# Fitting a nanobody to an Asp23/Gls24 family protein

How does a nanobody grip a surface where greasy side chains lie next to polar backbone? Burying the former is favorable, but covering the latter costs hydrogen bonds to water that need replacing. That is the problem posed by this site on an Asp23/Gls24 family envelope stress response protein from the Terrabacteria group.

The target sequence, which may be one domain of the protein: MTELNVDGMALAPGVVETIVSIAANEVEGVACIGPSTTSGLRSVFGSKPTTQGIEITVGEDDKLQISIRVDVYYGFVLPDLAASIRQAISDAVTSQVGIPVGAVDVYIDGMQFAR

The starting nanobody: QVQLVESGGGLVQAGGSLRLSCAASGSISIILAMGWYRQAPGKQRELVAAIIYSGSTNYADSVKGRFTISRDNAKNTVYLQMNSLKPGDTAVYYCNLNAIVGSGSYAYWGQGTQVTVSS

Predicted complex (target, then binder):
Amino acid sequence: MTELNVDGMALAPGVVETIVSIAANEVEGVACIGPSTTSGLRSVFGSKPTTQGIEITVGEDDKLQISIRVDVYYGFVLPDLAASIRQAISDAVTSQVGIPVGAVDVYIDGMQFAR
Amino acid sequence: QVQLVESGGGLVQAGGSLRLSCAASGSISIILAMGWYRQAPGKQRELVAAIIYSGSTNYADSVKGRFTISRDNAKNTVYLQMNSLKPGDTAVYYCNLNAIVGSGSYAYWGQGTQVTVSS
Repeated sequence: MTELNVDGMALAPGVVETIVSIAANEVEGVACIGPSTTSGLRSVFGSKPTTQGIEITVGEDDKLQISIRVDVYYGFVLPDLAASIRQAISDAVTSQVGIPVGAVDVYIDGMQFAR
Repeated sequence: QVQLVESGGGLVQAGGSLRLSCAASGSISIILAMGWYRQAPGKQRELVAAIIYSGSTNYADSVKGRFTISRDNAKNTVYLQMNSLKPGDTAVYYCNLNAIVGSGSYAYWGQGTQVTVSS
């Protein structure tokens, strides 16, 4: 059981991130989560591949503010895919954590062809 | 405000060749992918060829070995070399751009260029 309230938003490390990761990966079209890889974009230094790609904060309205970076497969309609990812994350977090989600910002940082 | 300018379509006899060009302009932060789709009357739009930023390419089975996609990154331009054209290649060909613009990721489409392959 997660103890959650406005003043006690000290979630166990990685719990919400794990829920977000699972939900995002289940959306058709998501290739992986995290900073861009060797196929990634925007990284001048080719940032080391990490599993960091999910940031969660508590907003001023006491709702979760979630941002996620994803690589996606080519051939999907990006606004629709982003909306599906947002909805999947919001549904999973609301149902499993029980804290309202204020926003889910989806950043599509890379693209792959499906194999 | 991103614009795509397509060129190179037209009428050609079966067995002939055409080269399509599509130049992207505007305030683009990163091009994720460029490609070509086509739509024949009464059919759904289908992927013909795409190139992602890494240089990897993908082709529809129906055009493999006949069509080649390439790009000129300095000009933000993608090309489709279409060889050994068949009447079944007749369609409107659309350029597609997937790009990061400002903080968002967006898809853009050209207005289309007609390719007609006569027998």

Residues are numbered sequentially along each chain, without an antibody numbering scheme. All structures and outcomes here are computed from models of the interface, not measured. Each mutant is made from the current lead, the best design so far, and compared with it. We begin with the starting nanobody, which the modelling cannot place on the target with confidence.

## Around the CDR loops

With p.Gly102Leu in the binder's CDR3, predicted binding is weaker. Leucine adds greasy bulk and restricts the backbone more than glycine does. Neither version has a reliable pose, however, so no contact explains the loss.

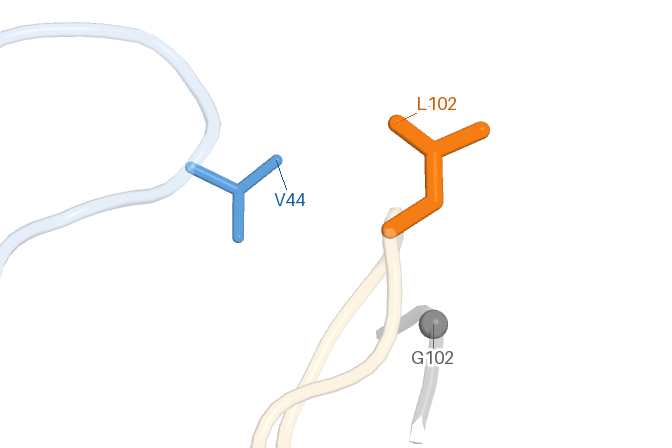
The p.Gly102Leu substitution and target Val44, with the old side chain gray, the new one orange and target residues blue, as in all the close-ups. These views use one predicted model apiece and draw its polar contacts as dashes; the discussion ignores those that don't recur across predictions.

Pairing p.Ser56Lys in CDR2 with p.Ile100Ala in CDR3 is predicted to weaken binding. One adds a long, positive side chain and the other trims a hydrophobic one. The placement remains uncertain, and their effects cannot be separated.

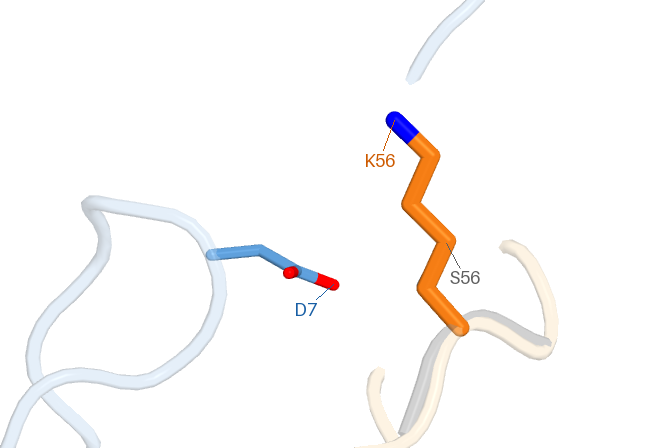
The p.Ser56Lys substitution and target Asp7, with the old binder laid onto the new pose.

Under p.Ser103Thr and p.Ser105Asp, the modelled interface deteriorates. CDR3 gains a branched side chain and a negative charge, but still has no dependable contacts to interpret.

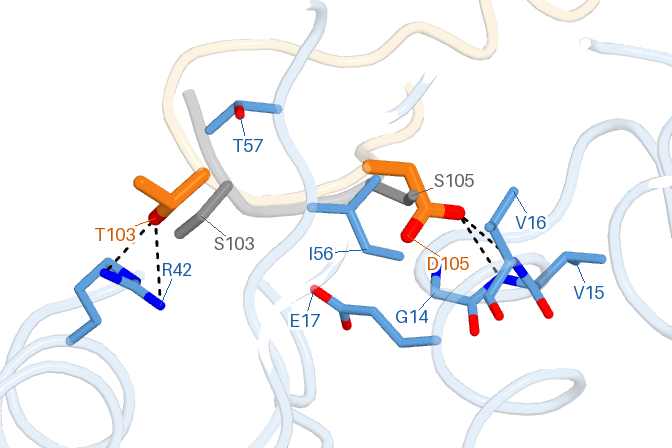
The p.Ser103Thr and p.Ser105Asp substitutions with target Gly14 to Glu17, Arg42, Ile56 and Thr57, the old binder laid onto the new pose.

The CDR2 substitution p.Ile51Pro makes the modelled interaction weaker. Proline removes a backbone hydrogen-bond donor and could distort the base of the loop, though without a settled pose that is only a guess.

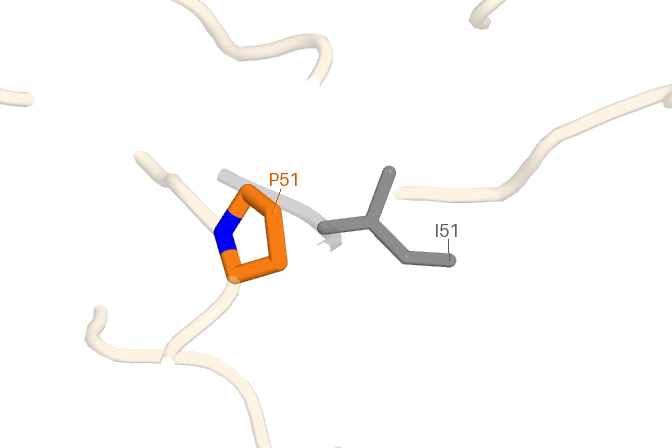
The p.Ile51Pro substitution, with the old binder laid onto the new pose and no target residue close enough to draw.

Next come p.Asn98Tyr and p.Ser105Arg, and predicted binding is weaker. Both put much larger side chains into CDR3, one aromatic and one positive. The nanobody again has no clear position, leaving the cause open.

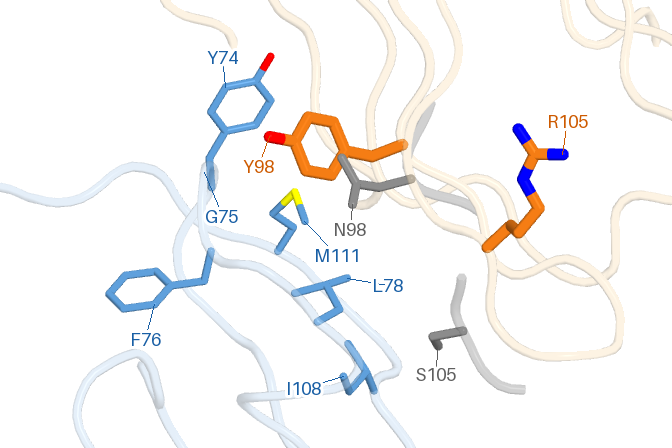
The p.Asn98Tyr and p.Ser105Arg substitutions with target Tyr74, Gly75, Phe76, Leu78, Ile108 and Met111.

With p.Tyr53Val in CDR2, predicted binding is about the same. The valine grazes the target's Met111, whereas the tyrosine had no reliable placement. So light a touch apparently adds little, and the starting sequence stays the lead.

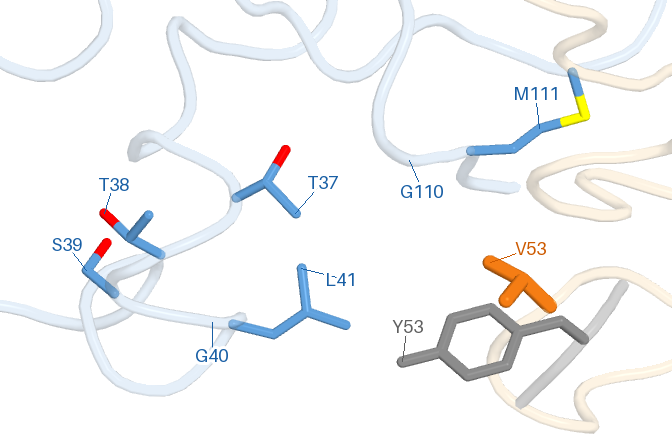
The p.Tyr53Val substitution with target Thr37 to Leu41, Gly110 and Met111.

The modelled interaction gets weaker when p.Leu32Glu in CDR1 accompanies p.Tyr53Phe in CDR2. A greasy side chain becomes an acid and an aromatic ring loses its hydroxyl. With the pose unresolved before and after, neither can be singled out.

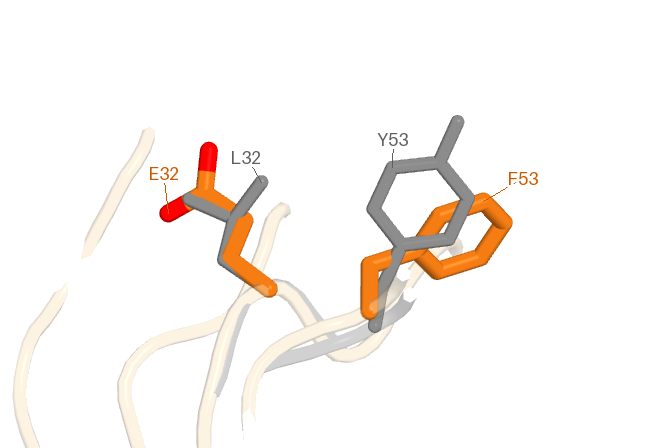
The p.Leu32Glu and p.Tyr53Phe substitutions, with the old binder laid onto the new pose and no target residue close enough to draw.

## Along the target's strand

Back in CDR3, p.Ser103Glu is predicted to strengthen binding. The serine had no trustworthy position against the target, while the glutamate just brushes the target's Tyr107. That contact seems too faint to explain the gain, so the effect may be indirect, perhaps through the shape of the loop. This mutant becomes the current lead.

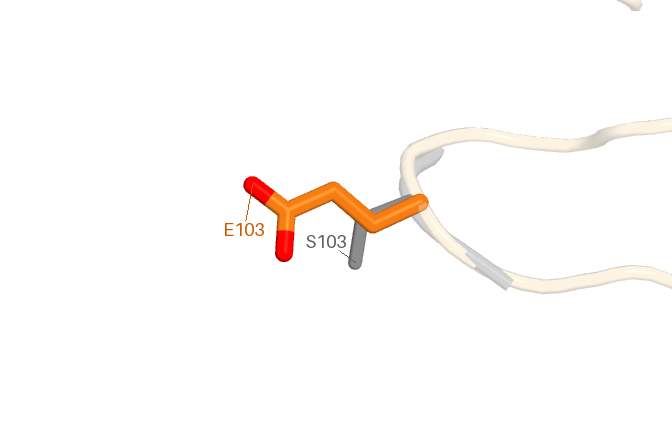
The p.Ser103Glu substitution, with no target residue close enough to draw.

With p.Ile30Arg in CDR1, the modelled interface improves. The isoleucine made no consistent contact, but the arginine hydrogen-bonds to the backbone of the target's Asp109. Although the charges suggest a salt bridge, the partner here is the main chain. Arginine is long and rich in hydrogen-bond donors, which plausibly helps it reach and satisfy exposed backbone. Arg30 joins Glu103 in the lead.

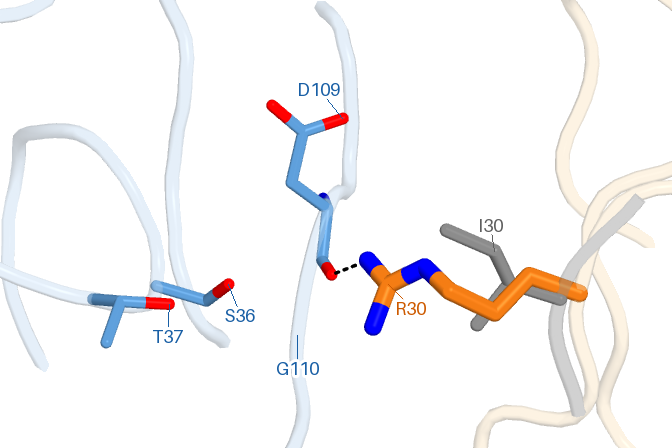
The p.Ile30Arg substitution with target Ser36, Thr37, Asp109 and Gly110.

Shortening a CDR2 side chain with p.Ile52Ala leaves predicted binding essentially unchanged. The binder's Ile52 lies against the target's Met111, Gln112 and Phe113, and alanine keeps only the Phe113 contact. The contacts do not explain why this costs so little, but the full reach of isoleucine appears dispensable in this lead. Ile52 is nonetheless retained.

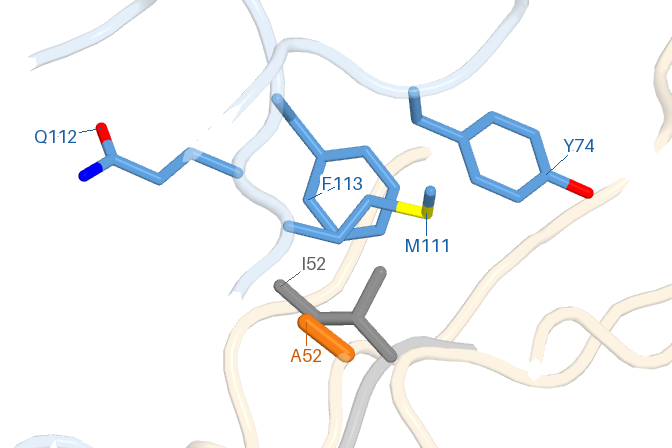
The p.Ile52Ala substitution with target Tyr74, Met111, Gln112 and Phe113.

## Facing the target's Tyr74 and Met111

Predicted binding is stronger with p.Met34Trp in CDR1 and p.Asn98Ile in CDR3. The binder's Met34 had no lasting contact, and tryptophan only skims the target's Tyr74. At position 98, asparagine rested against the target's Met111, while isoleucine meets both Met111 and Tyr74. A nonpolar side chain is a natural partner for a thioether and an aromatic ring, though the gain belongs to the pair of substitutions.

The neighbors adjust too. The binder's Tyr53 settles against the target's Met111, its Leu32 leaves Gly110 and Met111, and its Tyr37 stops packing against Tyr74. Both substitutions carry forward.

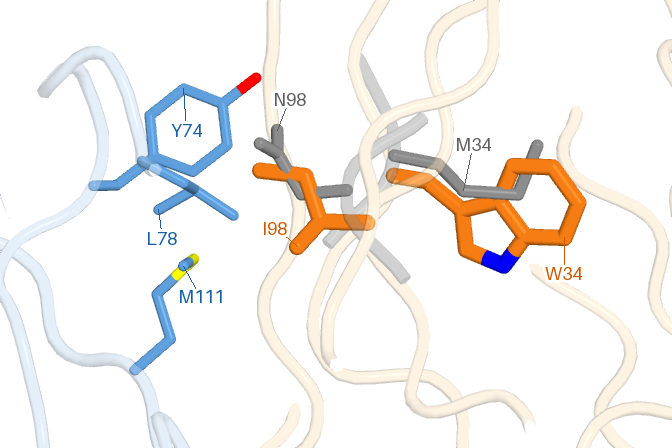
The p.Met34Trp and p.Asn98Ile substitutions with target Tyr74, Leu78 and Met111.

Combining p.Arg30Tyr and p.Gly35Asn in CDR1 makes the modelled interaction much weaker. In the lead, Arg30 bonds to the backbone of the target's Asp109 and Gly35 sits just within reach of its Tyr74. The mutant has no reliable pose at all. Tyrosine may fit poorly, or asparagine may need room that glycine leaves free; this pair cannot tell us which.

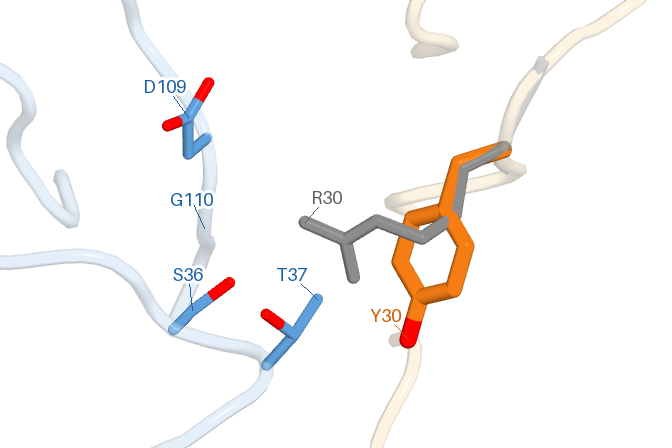
The p.Arg30Tyr substitution with target Ser36, Thr37, Asp109 and Gly110, the mutant laid onto the lead's pose.

The conservative-looking p.Leu32Val is predicted to weaken binding sharply. The binder's Leu32 rests on the target's Asp109, whereas valine lies against Gly110 and Met111, and the binder's Ile52 loses touch with Gln112. Valine is shorter and branches closer to the backbone, so it may shift how the nanobody sits. Being hydrophobic is evidently not enough at this position.

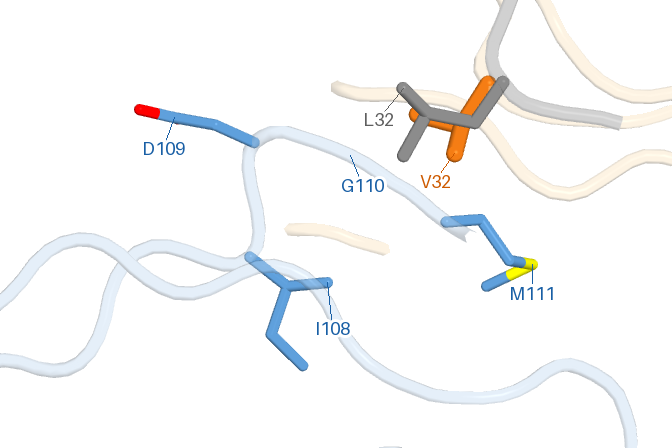
The p.Leu32Val substitution with target Ile108, Asp109, Gly110 and Met111.

With p.Trp34Ser in CDR1 and p.Ala50Phe in CDR2, the modelled interface deteriorates badly. The binder's Trp34 had only a glancing contact with the target's Tyr74, while Ala50 nestled against Tyr74 and Phe113. Now the placement becomes uncertain. A phenyl ring may crowd the space that a methyl group filled, and serine may leave a cavity where tryptophan stood. Either could be responsible.

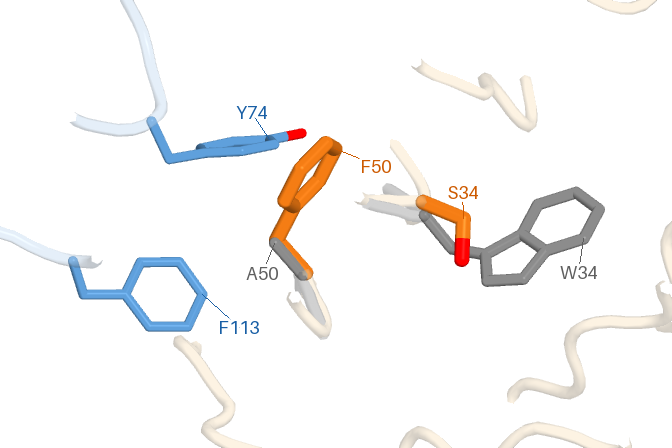
The p.Trp34Ser and p.Ala50Phe substitutions with target Tyr74 and Phe113, the mutant laid onto the lead's pose.

## CDR1 and its neighbors

Reverting position 30 with p.Arg30Ile makes no appreciable difference to predicted binding. The hydrogen bond to the backbone of the target's Asp109 disappears, and isoleucine instead leans on the target's Thr38 and Leu41. That packing may compensate. Arginine's earlier advantage therefore seems to depend on the surrounding sequence, which now includes Trp34 and Ile98. The lead keeps Arg30.

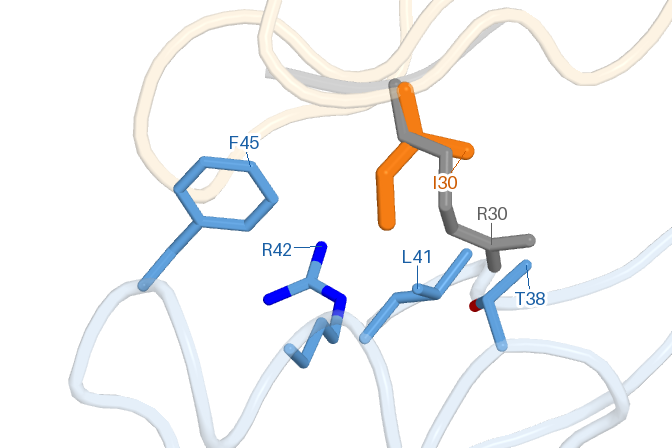
The p.Arg30Ile substitution with target Thr38, Leu41, Arg42 and Phe45, the old binder laid onto the new pose.

Predicted binding is far weaker with p.Leu32Thr and p.Ile52Val. The lead's Leu32 touches the target's Asp109 and its Ile52 spans Met111 to Phe113, but the mutant can no longer be placed with confidence. Position 32 is the likelier culprit, since threonine shares the shape of the poorly tolerated valine and position 52 accepted alanine in an earlier lead. That remains an inference, because both change together.

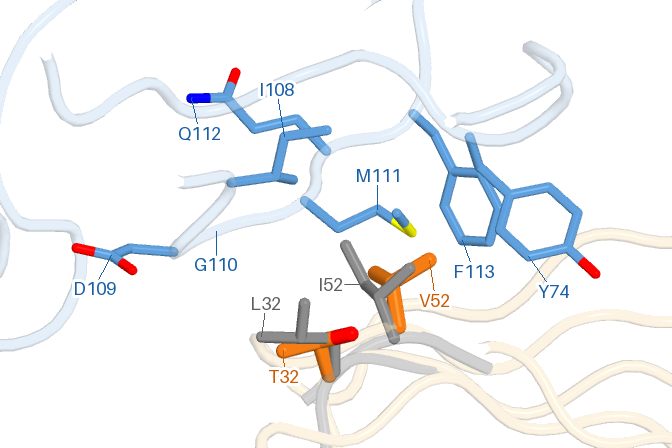
The p.Leu32Thr and p.Ile52Val substitutions with target Tyr74 and Ile108 to Phe113, the mutant laid onto the lead's pose.

On its own, p.Trp34Pro makes the modelled interaction dramatically weaker, and no dependable pose remains. Losing tryptophan's marginal contact with the target's Tyr74 hardly accounts for that. More likely, proline disturbs the backbone or the internal packing that supports CDR1.

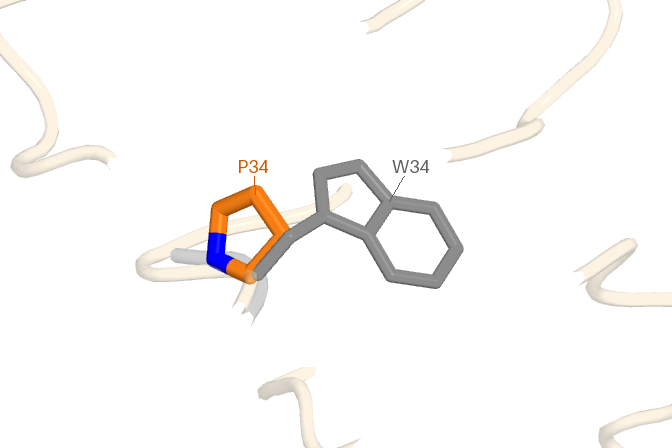
The p.Trp34Pro substitution, with the mutant laid onto the lead's pose and no target residue close enough to draw.

When p.Tyr53Arg in CDR2 joins p.Ser105Thr in CDR3, the modelled interaction gets stronger. The binder's Tyr53 lay against the target's Gly110 and Met111, whereas arginine makes no persistent contact. The binder's Leu32 regains those same residues, perhaps because the ring has moved out of its way.

At position 105, threonine does what serine did, packing against the target's Ile108 and hydrogen-bonding to its backbone. It keeps the hydroxyl and adds a methyl group, which may suit that greasy neighbor. Neither substitution is isolated, so they share the credit, and both are kept.

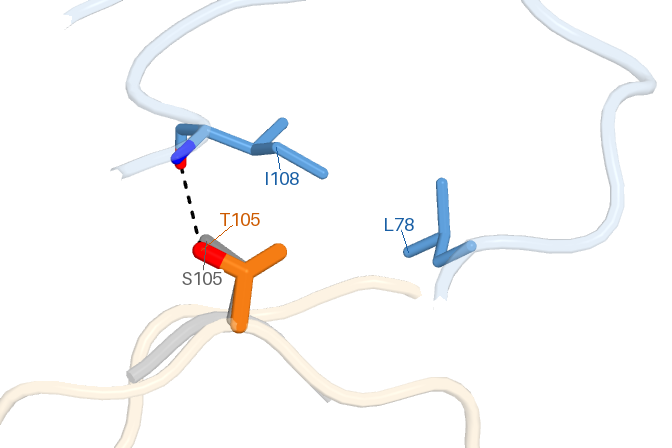
The p.Ser105Thr substitution with target Leu78 and Ile108.

## The assembled interface

That mutant is the best design overall. It carries p.Ile30Arg, p.Met34Trp, p.Tyr53Arg, p.Asn98Ile, p.Ser103Glu and p.Ser105Thr. Its predicted binding is far stronger than that of the starting nanobody, and its interface is modelled with confidence.

Its sequence: QVQLVESGGGLVQAGGSLRLSCAASGSISRILAWGWYRQAPGKQRELVAAIIRSGSTNYADSVKGRFTISRDNAKNTVYLQMNSLKPGDTAVYYCNLIAIVGEGTYAYWGQGTQVTVSS

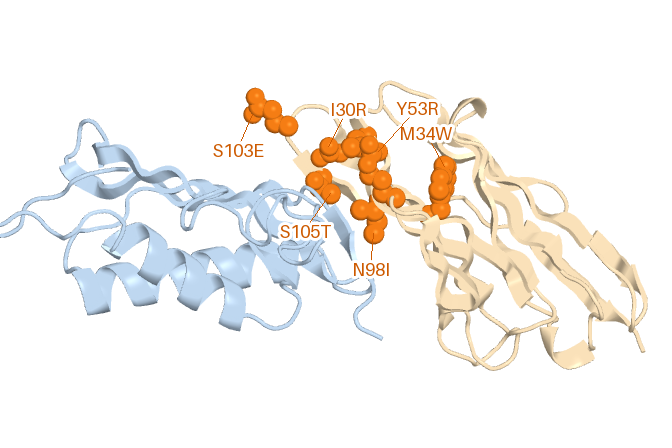
The whole final complex, with the target pale blue, the binder pale orange and side chains that differ from the start as orange spheres.

For this target, the predictions favor compact, largely nonpolar packing around its Tyr74, Met111 and Phe113. The binder's Ala33, Leu47, Ala50 and Ile98 surround Tyr74, and its framework Tyr37 adds a hydrogen bond to that residue. Binder Ala50, Ile52, Ser56 and Asn58 cover Phe113, while Leu32, Ile52 and Ile98 meet Met111. Among these, the clearest preference is for leucine at position 32, which stretches along the target from Asp109 to Met111. Position 52 appears more forgiving.

Beside that packing, the favored design offers hydrogen bonds to the target's backbone, from a small hydroxyl-bearing residue at binder position 105 to Ile108, and from Arg30 to Asp109. Isoleucine at 30 is a comparable alternative in the modelled complex where it was retried. Glu103, Trp34 and Arg53 are worth keeping despite little direct contact, although the latter two arrive only as parts of pairs.

The predictions disfavor short, beta-branched residues at binder position 32 and proline at 34 or 51. They also suggest caution about enlarging Gly35 or Ala50 beside the target's Tyr74, or shrinking Trp34 to serine, with the reservation that each of those changes comes alongside another substitution.